# Side-chain swaps in a nanobody against a DUF1311 protein

The target is a DUF1311 domain-containing protein from Oceaniovalibus sp. ACAM 378, and the binder is a 119-residue nanobody. Every structure and binding outcome here is computed, and none comes from an experiment.

Target sequence: MMRFMLCVLAILPLPLMAQTTAQSAQFVDCARAQTQVDLNFCAAQDWREADVMLNDLWPLAMNMARSLGSTNGIAASDLLRDAQRAWIVYRDAACAAESQLVAGGSMMGQVAGECLARITRARSAELRLFLPDR

Starting design: EVQLVESGGGLVQPGGSLRLSCAASGFFFFPYAMSWVRQAPGKGLEWVSYIAGFFDETNYADSVKGRFTISRDNSKNTLYLQMNSLRAEDTASYYCARLTPSGRYFDVWGQGTLVTVSS

Here is the predicted structure of the unmutated complex.
């Protein structure tokens, strides 16, 4: 098992508390961000947007993979799920390595967030190959 | 292997203090928001506190605000909860949890550490 043994739980009070935190941070104008604190915040928001976009595509790609069925006892949807789990590990490792270019500096948030957003958007483009053309 | 391991729980008298630690391993810790969540005996899960991954933003449940302080040390991949002015109602198992980038779900949980506040 490469993940946790416990179920992932959604906690209702967290969305409200996260919304309050996001409202404070959302007052940053990312088109005009110039301070390193604001640039770090904007990189984090960029990753969040990329993640939302990927997660919007994911059920569509999985539905297509399920419709492909199984070959020799191996479901196409299991292959796609395994690929996504490996991709998450790759994304995190690659961006950890890239952030070391500025290790200990105030730019670490910007570099890490931009890397995570970039790799996530690239993955979304790959998942679009699984979307139906018809 | 992605892991979160809590420590620092124990028995403490009312009014006392404890510091919980959560050691993270197997993933890039810095960008992830983290939370403490607790479960009192026979009760459901209660969110306690949140700390952002990229910027210094924290939030607390009303029941612990002013008494508990969440913090993190990204160089040690460790999350902390400083608990002061402990009360009997703070008795619970305390869990460290990692949030997804959207902040909607906890996708990794620790095993928990028990805190008992009793005379």
């Amino acid at each position: 098992m490469m993940r946790f043994m416990l179920c992932v739980l959604a906690i209702l009070p967290l969305p409200l508390m996260a919304q309050t935190t996001a409202q404070s941070a959302q007052f940053v104008d990312c088109a005009r961000a110039q301070t390193q604190v604001d640039l770090n915040f904007c990189a984090a928001q960029d990753w969040r947007e990329a993640d939302v976009m990927l997660n919007d595509l994911w059920p569509l790609a999985m539905n297509m993979a399920r419709s492909l069925g199984s070959t020799n006892g191996i479901a196409a949807s299991d292959l796609l799920r395994d690929a996504q789990r490996a991709w998450i590990v790759y994304r995190d490792a690659a961006c950890a390595a890239e952030s070391q270019l500025v290790a200990g500096g105030s730019m670490m948030g910007q570099v890490a967030g931009e890397c995570l957003a970039r790799i996530t958007r690239a993955r979304s483009a790959e998942l679009r190959l699984f979307l139906p053309d018809r | 292997e992605v892991q979160l391991v809590e420590s620092g729980g124990g028995l403490v008298q009312p009014g006392g203090s404890l510091r919980l630690s959560c050691a993270a391993s197997g993933f890039f810790f810095f960008p992830y928001a983290m939370s403490w969540v607790r479960q009192a005996p026979g009760k459901g899960l209660e969110w306690v506190s949140y700390i952002a991954g990229f910027f210094d933003e924290t939030n607390y449940a009303d029941s612990v605000k002013g008494r508990f302080t969440i913090s993190r040390d990204n160089s040690k991949n460790t999350l902390y909860l400083q608990m002061n002015s402990l009360r009997a109602e703070d008795t619970a198992s305390y869990y460290c949890a990692r949030l997804t980038p959207s902040g909607r779900y906890f996708d990794v949980w620790g095993q928990g550490t028990l805190v008992t506040v009793s005379s």

Numbering runs sequentially along each chain and follows no antibody scheme.

The starting design sets aromatic side chains against the target's helices. In CDR1, F28 lies on target D92, C95, A96 and A112, and F30 on target M108, G109 and A112. Binder P31 touches target W47 and L116, while binder Y32 meets target W47 and hydrogen-bonds to target R91 and D92.

In CDR2, F54 covers target A44, W47, G109 and G113, and F55 rests on target F41. CDR3 places P101 against target W47 and D51. Binder F106, D107 and the framework's own W47 reach the target's hydrophobic N-terminal stretch.

## 1. A52G/F54L

The A52G/F54L mutant's predicted affinity seems higher than that of the starting design. Binder position 52, in CDR2, has no lasting target contact as either alanine or glycine. Nearby, L54 keeps the phenylalanine's contacts with target A44, W47, G109 and G113 and adds A112, and the pose shifts.

Leucine may fit well on this patch of small residues, or glycine may let the loop settle differently, but the two effects cannot be separated. Both swaps carry forward into the best design so far.

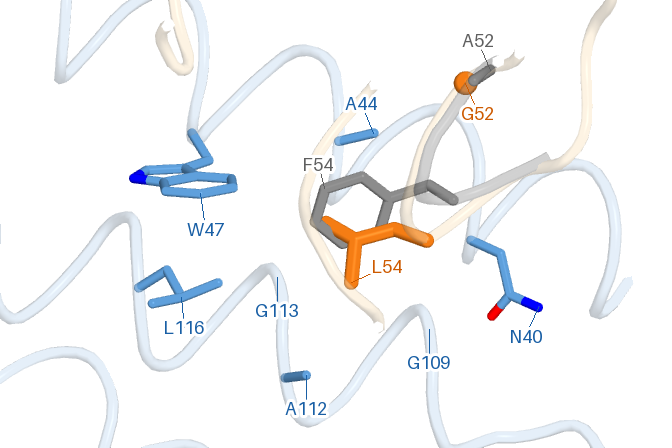
F54L and A52G near target A44, W47, G109, A112 and G113, with old side chains in gray, new ones in orange and target residues in blue. Throughout, dashed lines are the polar contacts of just the one model drawn; some don't hold up in repeat predictions, and the text doesn't count them.

## 2. F28W/P101R

Consider F28W/P101R, which greatly worsens predicted binding relative to the best design so far. In CDR1, F28 touches target D92 and A96, and the larger W28 extends to C95, A112 and L116 as well. In CDR3, R101 keeps the proline's contacts with target W47 and D51 and hydrogen-bonds to the backbone of target A44, but it also presses its positive charge against target R48.

Elsewhere, binder L99 gains target L14, while binder Y32 loses target W47 and binder L54 loses target G109. Charge repulsion or crowding could outweigh the added contacts. Neither swap is kept.

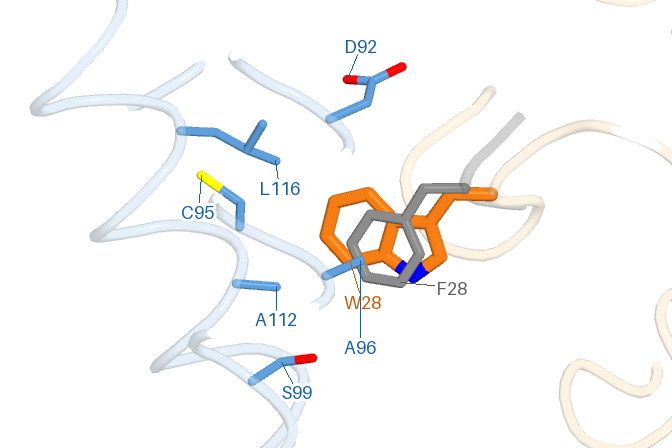
F28W beside target D92, C95, A96, A112 and L116.

## 3. Y50F

So, Y50F versus the best design so far: the two are predicted to bind about equally. Binder Y50, in CDR2, only grazes target R48, and without its hydroxyl the ring has no persistent partner. The hydroxyl appears to contribute little, and Y50 stays.

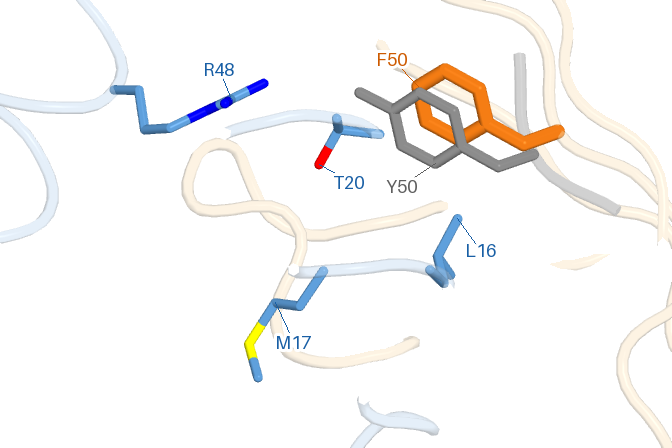
Y50F with target L16, M17, T20 and R48.

## 4. S102W

Against the best design so far, S102W likely loses heavily on predicted binding. Binder S102, in CDR3, hydrogen-bonds through its backbone to target D51. The mutant has no reliable pose, so its contacts cannot be read. A bulky indole may not fit where the loop runs so close to the helix, and the swap is dropped.

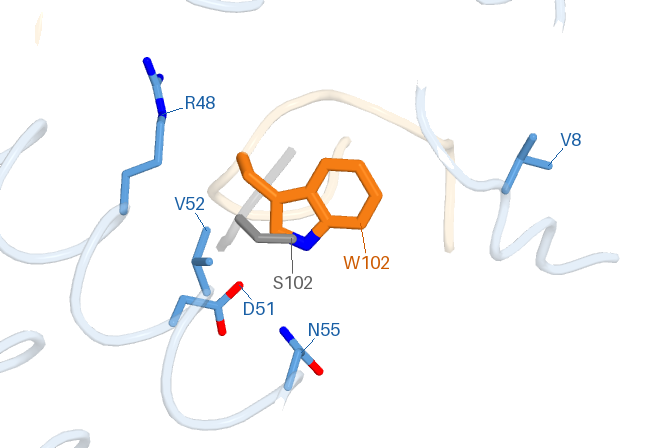
S102W near target R48, D51, V52 and N55.

## 5. Y50S/L54T

The Y50S/L54T mutant's computed affinity appears far lower than that of the best design so far. Before these CDR2 swaps, Y50 brushes target R48 and L54 covers the patch from target A44 and W47 to G109, A112 and G113. Afterward, the binder cannot be placed with confidence.

Threonine is shorter and more polar than leucine and probably covers that patch poorly. Serine also removes a ring that might support the binder's own structure. Either could be responsible, and both are discarded.

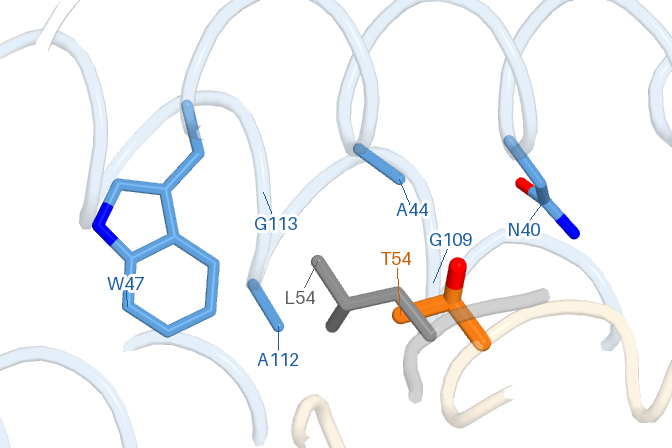
L54T facing target A44, W47, G109, A112 and G113.

## 6. F106M

Consider F106M, which leaves modelled binding about where it is in the best design so far. Binder F106, in CDR3, rests on target L14, whereas M106 rests on target L12. One hydrophobic contact replaces another along the same loop, suggesting that a ring is not essential here. With nothing gained, F106 remains.

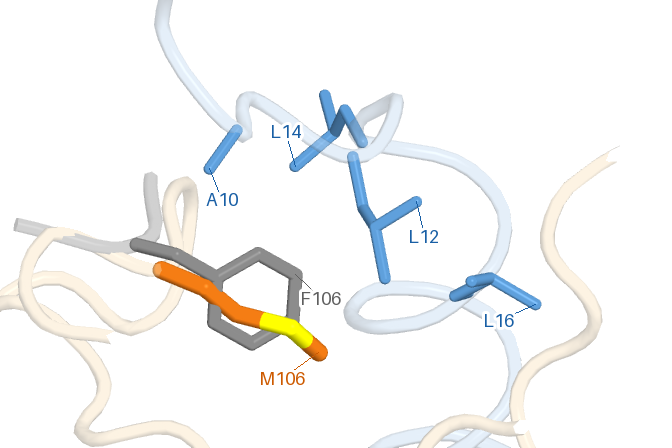
F106M among target A10, L12, L14 and L16.

## 7. Y32K/E57N

So, Y32K/E57N versus the best design so far: the mutant is expected to bind far more weakly. Binder Y32, in CDR1, combines packing on target W47 and D92 with hydrogen bonds to target R91 and D92. Binder E57, in CDR2, only skims target S24, A25 and F41.

The mutant's placement is uncertain. Lysine gives up the ring and would bring a positive charge near target R91, making Y32K the likelier cause, though it is not tested alone. Neither swap is adopted.

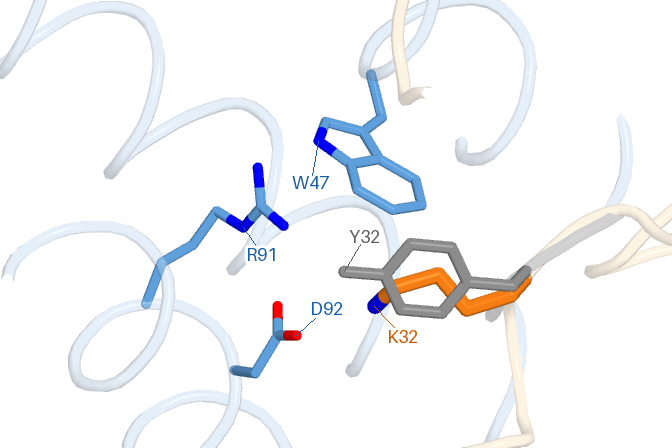
Y32K by target W47, R91 and D92, with the mutant laid onto the earlier design's pose.

## 8. L54Y

Against the best design so far, L54Y is predicted to lose by a wide margin. Binder L54 sits closely on target A44, W47, G109, A112 and G113, while the tyrosine mutant finds no convincing pose.

The starting design holds phenylalanine here, albeit beside A52, so the ring alone is an unlikely explanation. More plausibly, the hydroxyl adds length and polarity where the patch offers neither room nor a hydrogen-bond partner. L54 is retained.

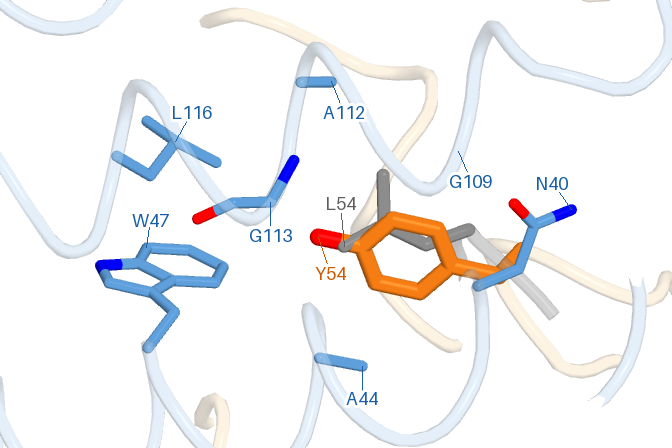
L54Y at target A44, W47, G109, A112, G113 and L116.

## 9. P31N/F55L

The P31N/F55L mutant seems to have much lower predicted affinity than the best design so far. Binder P31, in CDR1, touches target W47 and L116, and binder F55, in CDR2, spreads over target V37, N40 and F41. No dependable pose emerges after the swaps.

Asparagine would put a polar amide against hydrophobic side chains, and leucine would give up aromatic contact with target F41. Their shares of the loss are unknown, and both are set aside.

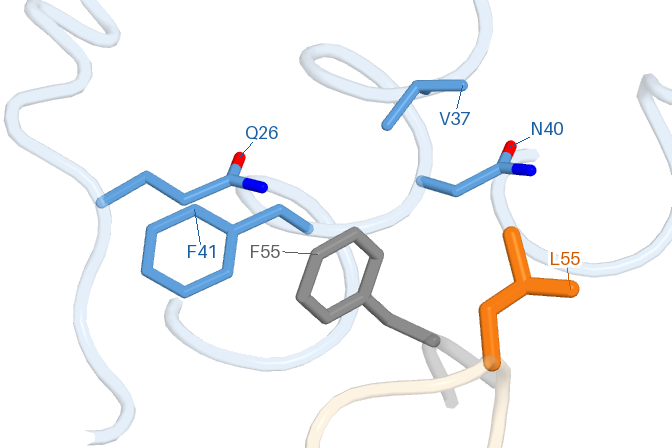
F55L near target V37, N40 and F41, with the mutant laid onto the earlier design's pose.

## 10. F30V/L99P

Consider F30V/L99P, which sharply weakens computed binding compared with the best design so far. Binder F30, in CDR1, lies across target M108, G109 and A112, whereas L99, at the base of CDR3, has no steady partner on the target.

The mutant's binding position is unresolved. Valine may be too short to reach the helix, and proline could distort CDR3 by restricting its backbone. Neither swap goes forward.

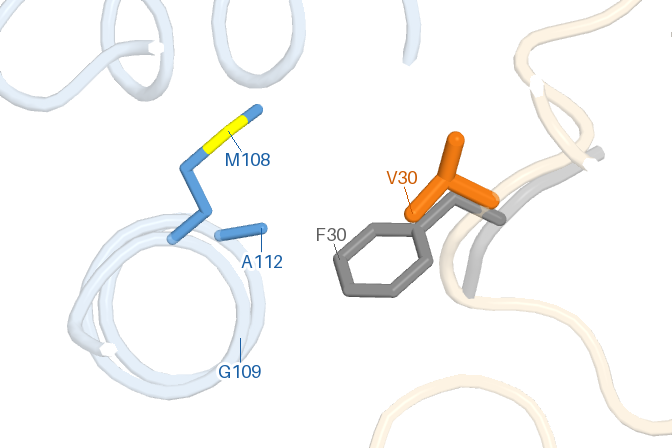
F30V opposite target M108, G109 and A112.

## 11. Y32W/L54W

So, Y32W/L54W versus the best design so far: the mutant binds far more weakly in the prediction. Both binder residues originally flank target W47, with Y32 hydrogen-bonded to target R91 and D92 and L54 set against target alanines and glycines.

With the tryptophans in place, no trustworthy pose appears. W32 lacks the tyrosine hydroxyl, and W54 may be too large for its patch, so either could upset the fit. The pair is rejected.

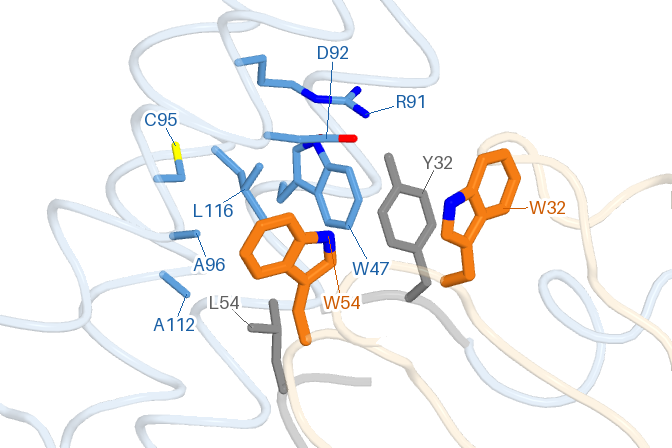
L54W and Y32W with target W47, R91, D92, A112 and L116.

## 12. L54R/Y105M

Against the best design so far, L54R/Y105M likely falls far behind on modelled binding. Binder L54 occupies the nonpolar patch beside target W47, and Y105, in CDR3, leans on target I11. The mutant does not dock with any certainty.

Arginine would probably bury a charge with no acidic partner in that patch, although losing the ring at binder position 105 may also matter. Both swaps are left behind.

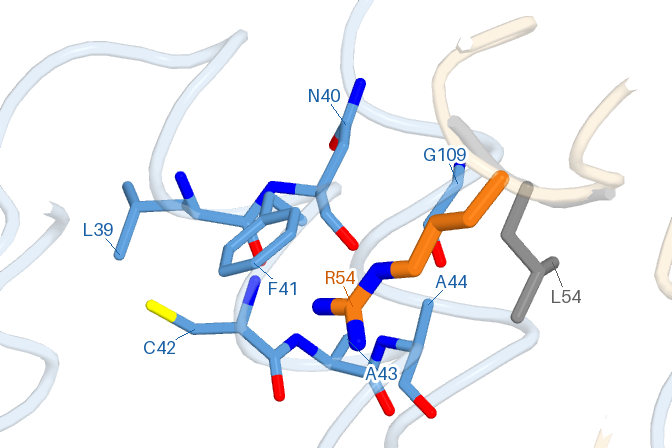
L54R near target N40, F41, A44 and G109, with the mutant laid onto the earlier design's pose.

## 13. P31A

The P31A mutant's predicted affinity appears higher than that of the best design so far. In CDR1, proline touches target W47 and L116. Alanine keeps only W47, and binder L54 picks up the contact with target L116.

This swap is made alone, so the gain belongs to it. A smaller nonpolar side chain and a freer backbone may help the neighboring residues settle against the target. A31 carries forward.

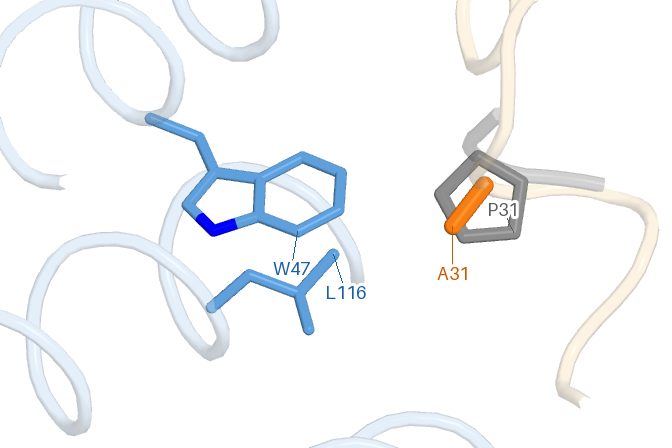
P31A next to target W47 and L116.

## 14. F30V/F106T

Consider F30V/F106T, which leaves predicted binding far below that of the best design so far. Binder F30 lies on target M108 and G109, but V30 hardly reaches M108. In CDR3, T106 touches target L9 in place of the phenylalanine's L14. Binder L54 also loses target A112, G113 and L116.

Shrinking these hydrophobic side chains seems to loosen the wider interface. F30V fares badly alongside L99P too, which casts suspicion on it without isolating it. Both phenylalanines stay.

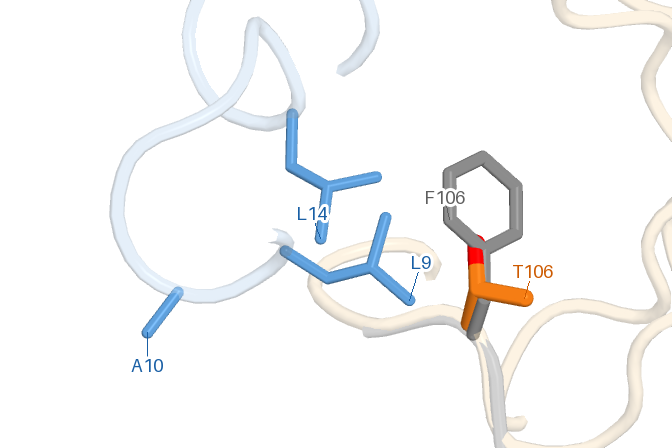
F106T near target L9, A10 and L14.

## 15. L54F/R104L

So, L54F/R104L versus the best design so far: the mutant is predicted to bind more tightly. Binder F54, the starting residue restored, keeps the leucine's contacts except target L116. In CDR3, R104 barely meets target L14, whereas L104 forms a backbone-to-backbone hydrogen bond with it and rests on target Q19.

Binder F28 gains target M108 and L116, plus a backbone hydrogen bond to target D92. Meanwhile, binder Y32 loses target W47, F55 loses target V37, and S102 loses its bond to target D51. An uncharged leucine may suit the hydrophobic target loop better than arginine does, but neither swap is isolated. Both are kept.

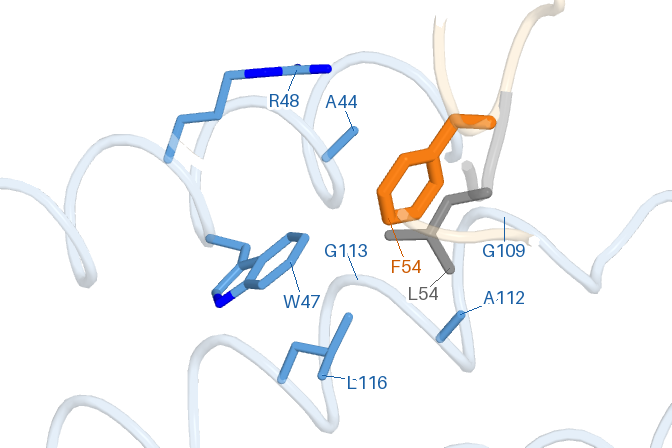
L54F against target A44, W47, G109, A112 and G113.

## The resulting design

The best design overall is mutant 15, which differs from the start by P31A/A52G/R104L. Its predicted binding is far better than the starting design's, and its interface is modelled with confidence.

Final design: EVQLVESGGGLVQPGGSLRLSCAASGFFFFAYAMSWVRQAPGKGLEWVSYIGGFFDETNYADSVKGRFTISRDNSKNTLYLQMNSLRAEDTASYYCARLTPSGLYFDVWGQGTLVTVSS

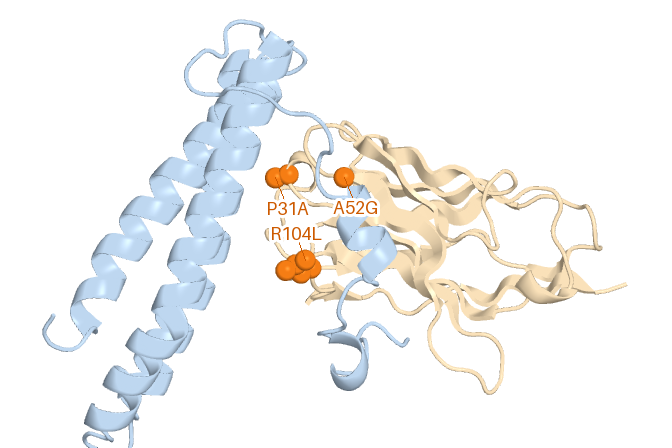
The whole final complex, with the target in pale blue, the binder in pale orange and side chains that differ from the start as orange spheres.

## What this target wants

The predictions favor hydrophobic coverage of the helical face around target W47, G109 and A112. Binder F28, F30, F54 and F55 supply most of it, and Y32 adds hydrogen bonds to target R91 and D92. Position 54 suits phenylalanine or leucine, while position 31 does better with alanine than proline. G52 is present in every improved design, though its own effect is unknown.

Along target I11 to L14, the predictions favor nonpolar CDR3 contacts. L104, Y105 and F106 line this loop, with backbone hydrogen bonds from 104 and 106, and methionine is tolerated at 106.

The clearest swaps to avoid are L54Y and S102W, each of which sharply lowers predicted binding alone. Paired swaps also argue, less directly, against threonine, arginine or tryptophan at binder position 54, arginine at 101 beside target R48, replacing Y32, and shrinking F30 or F55.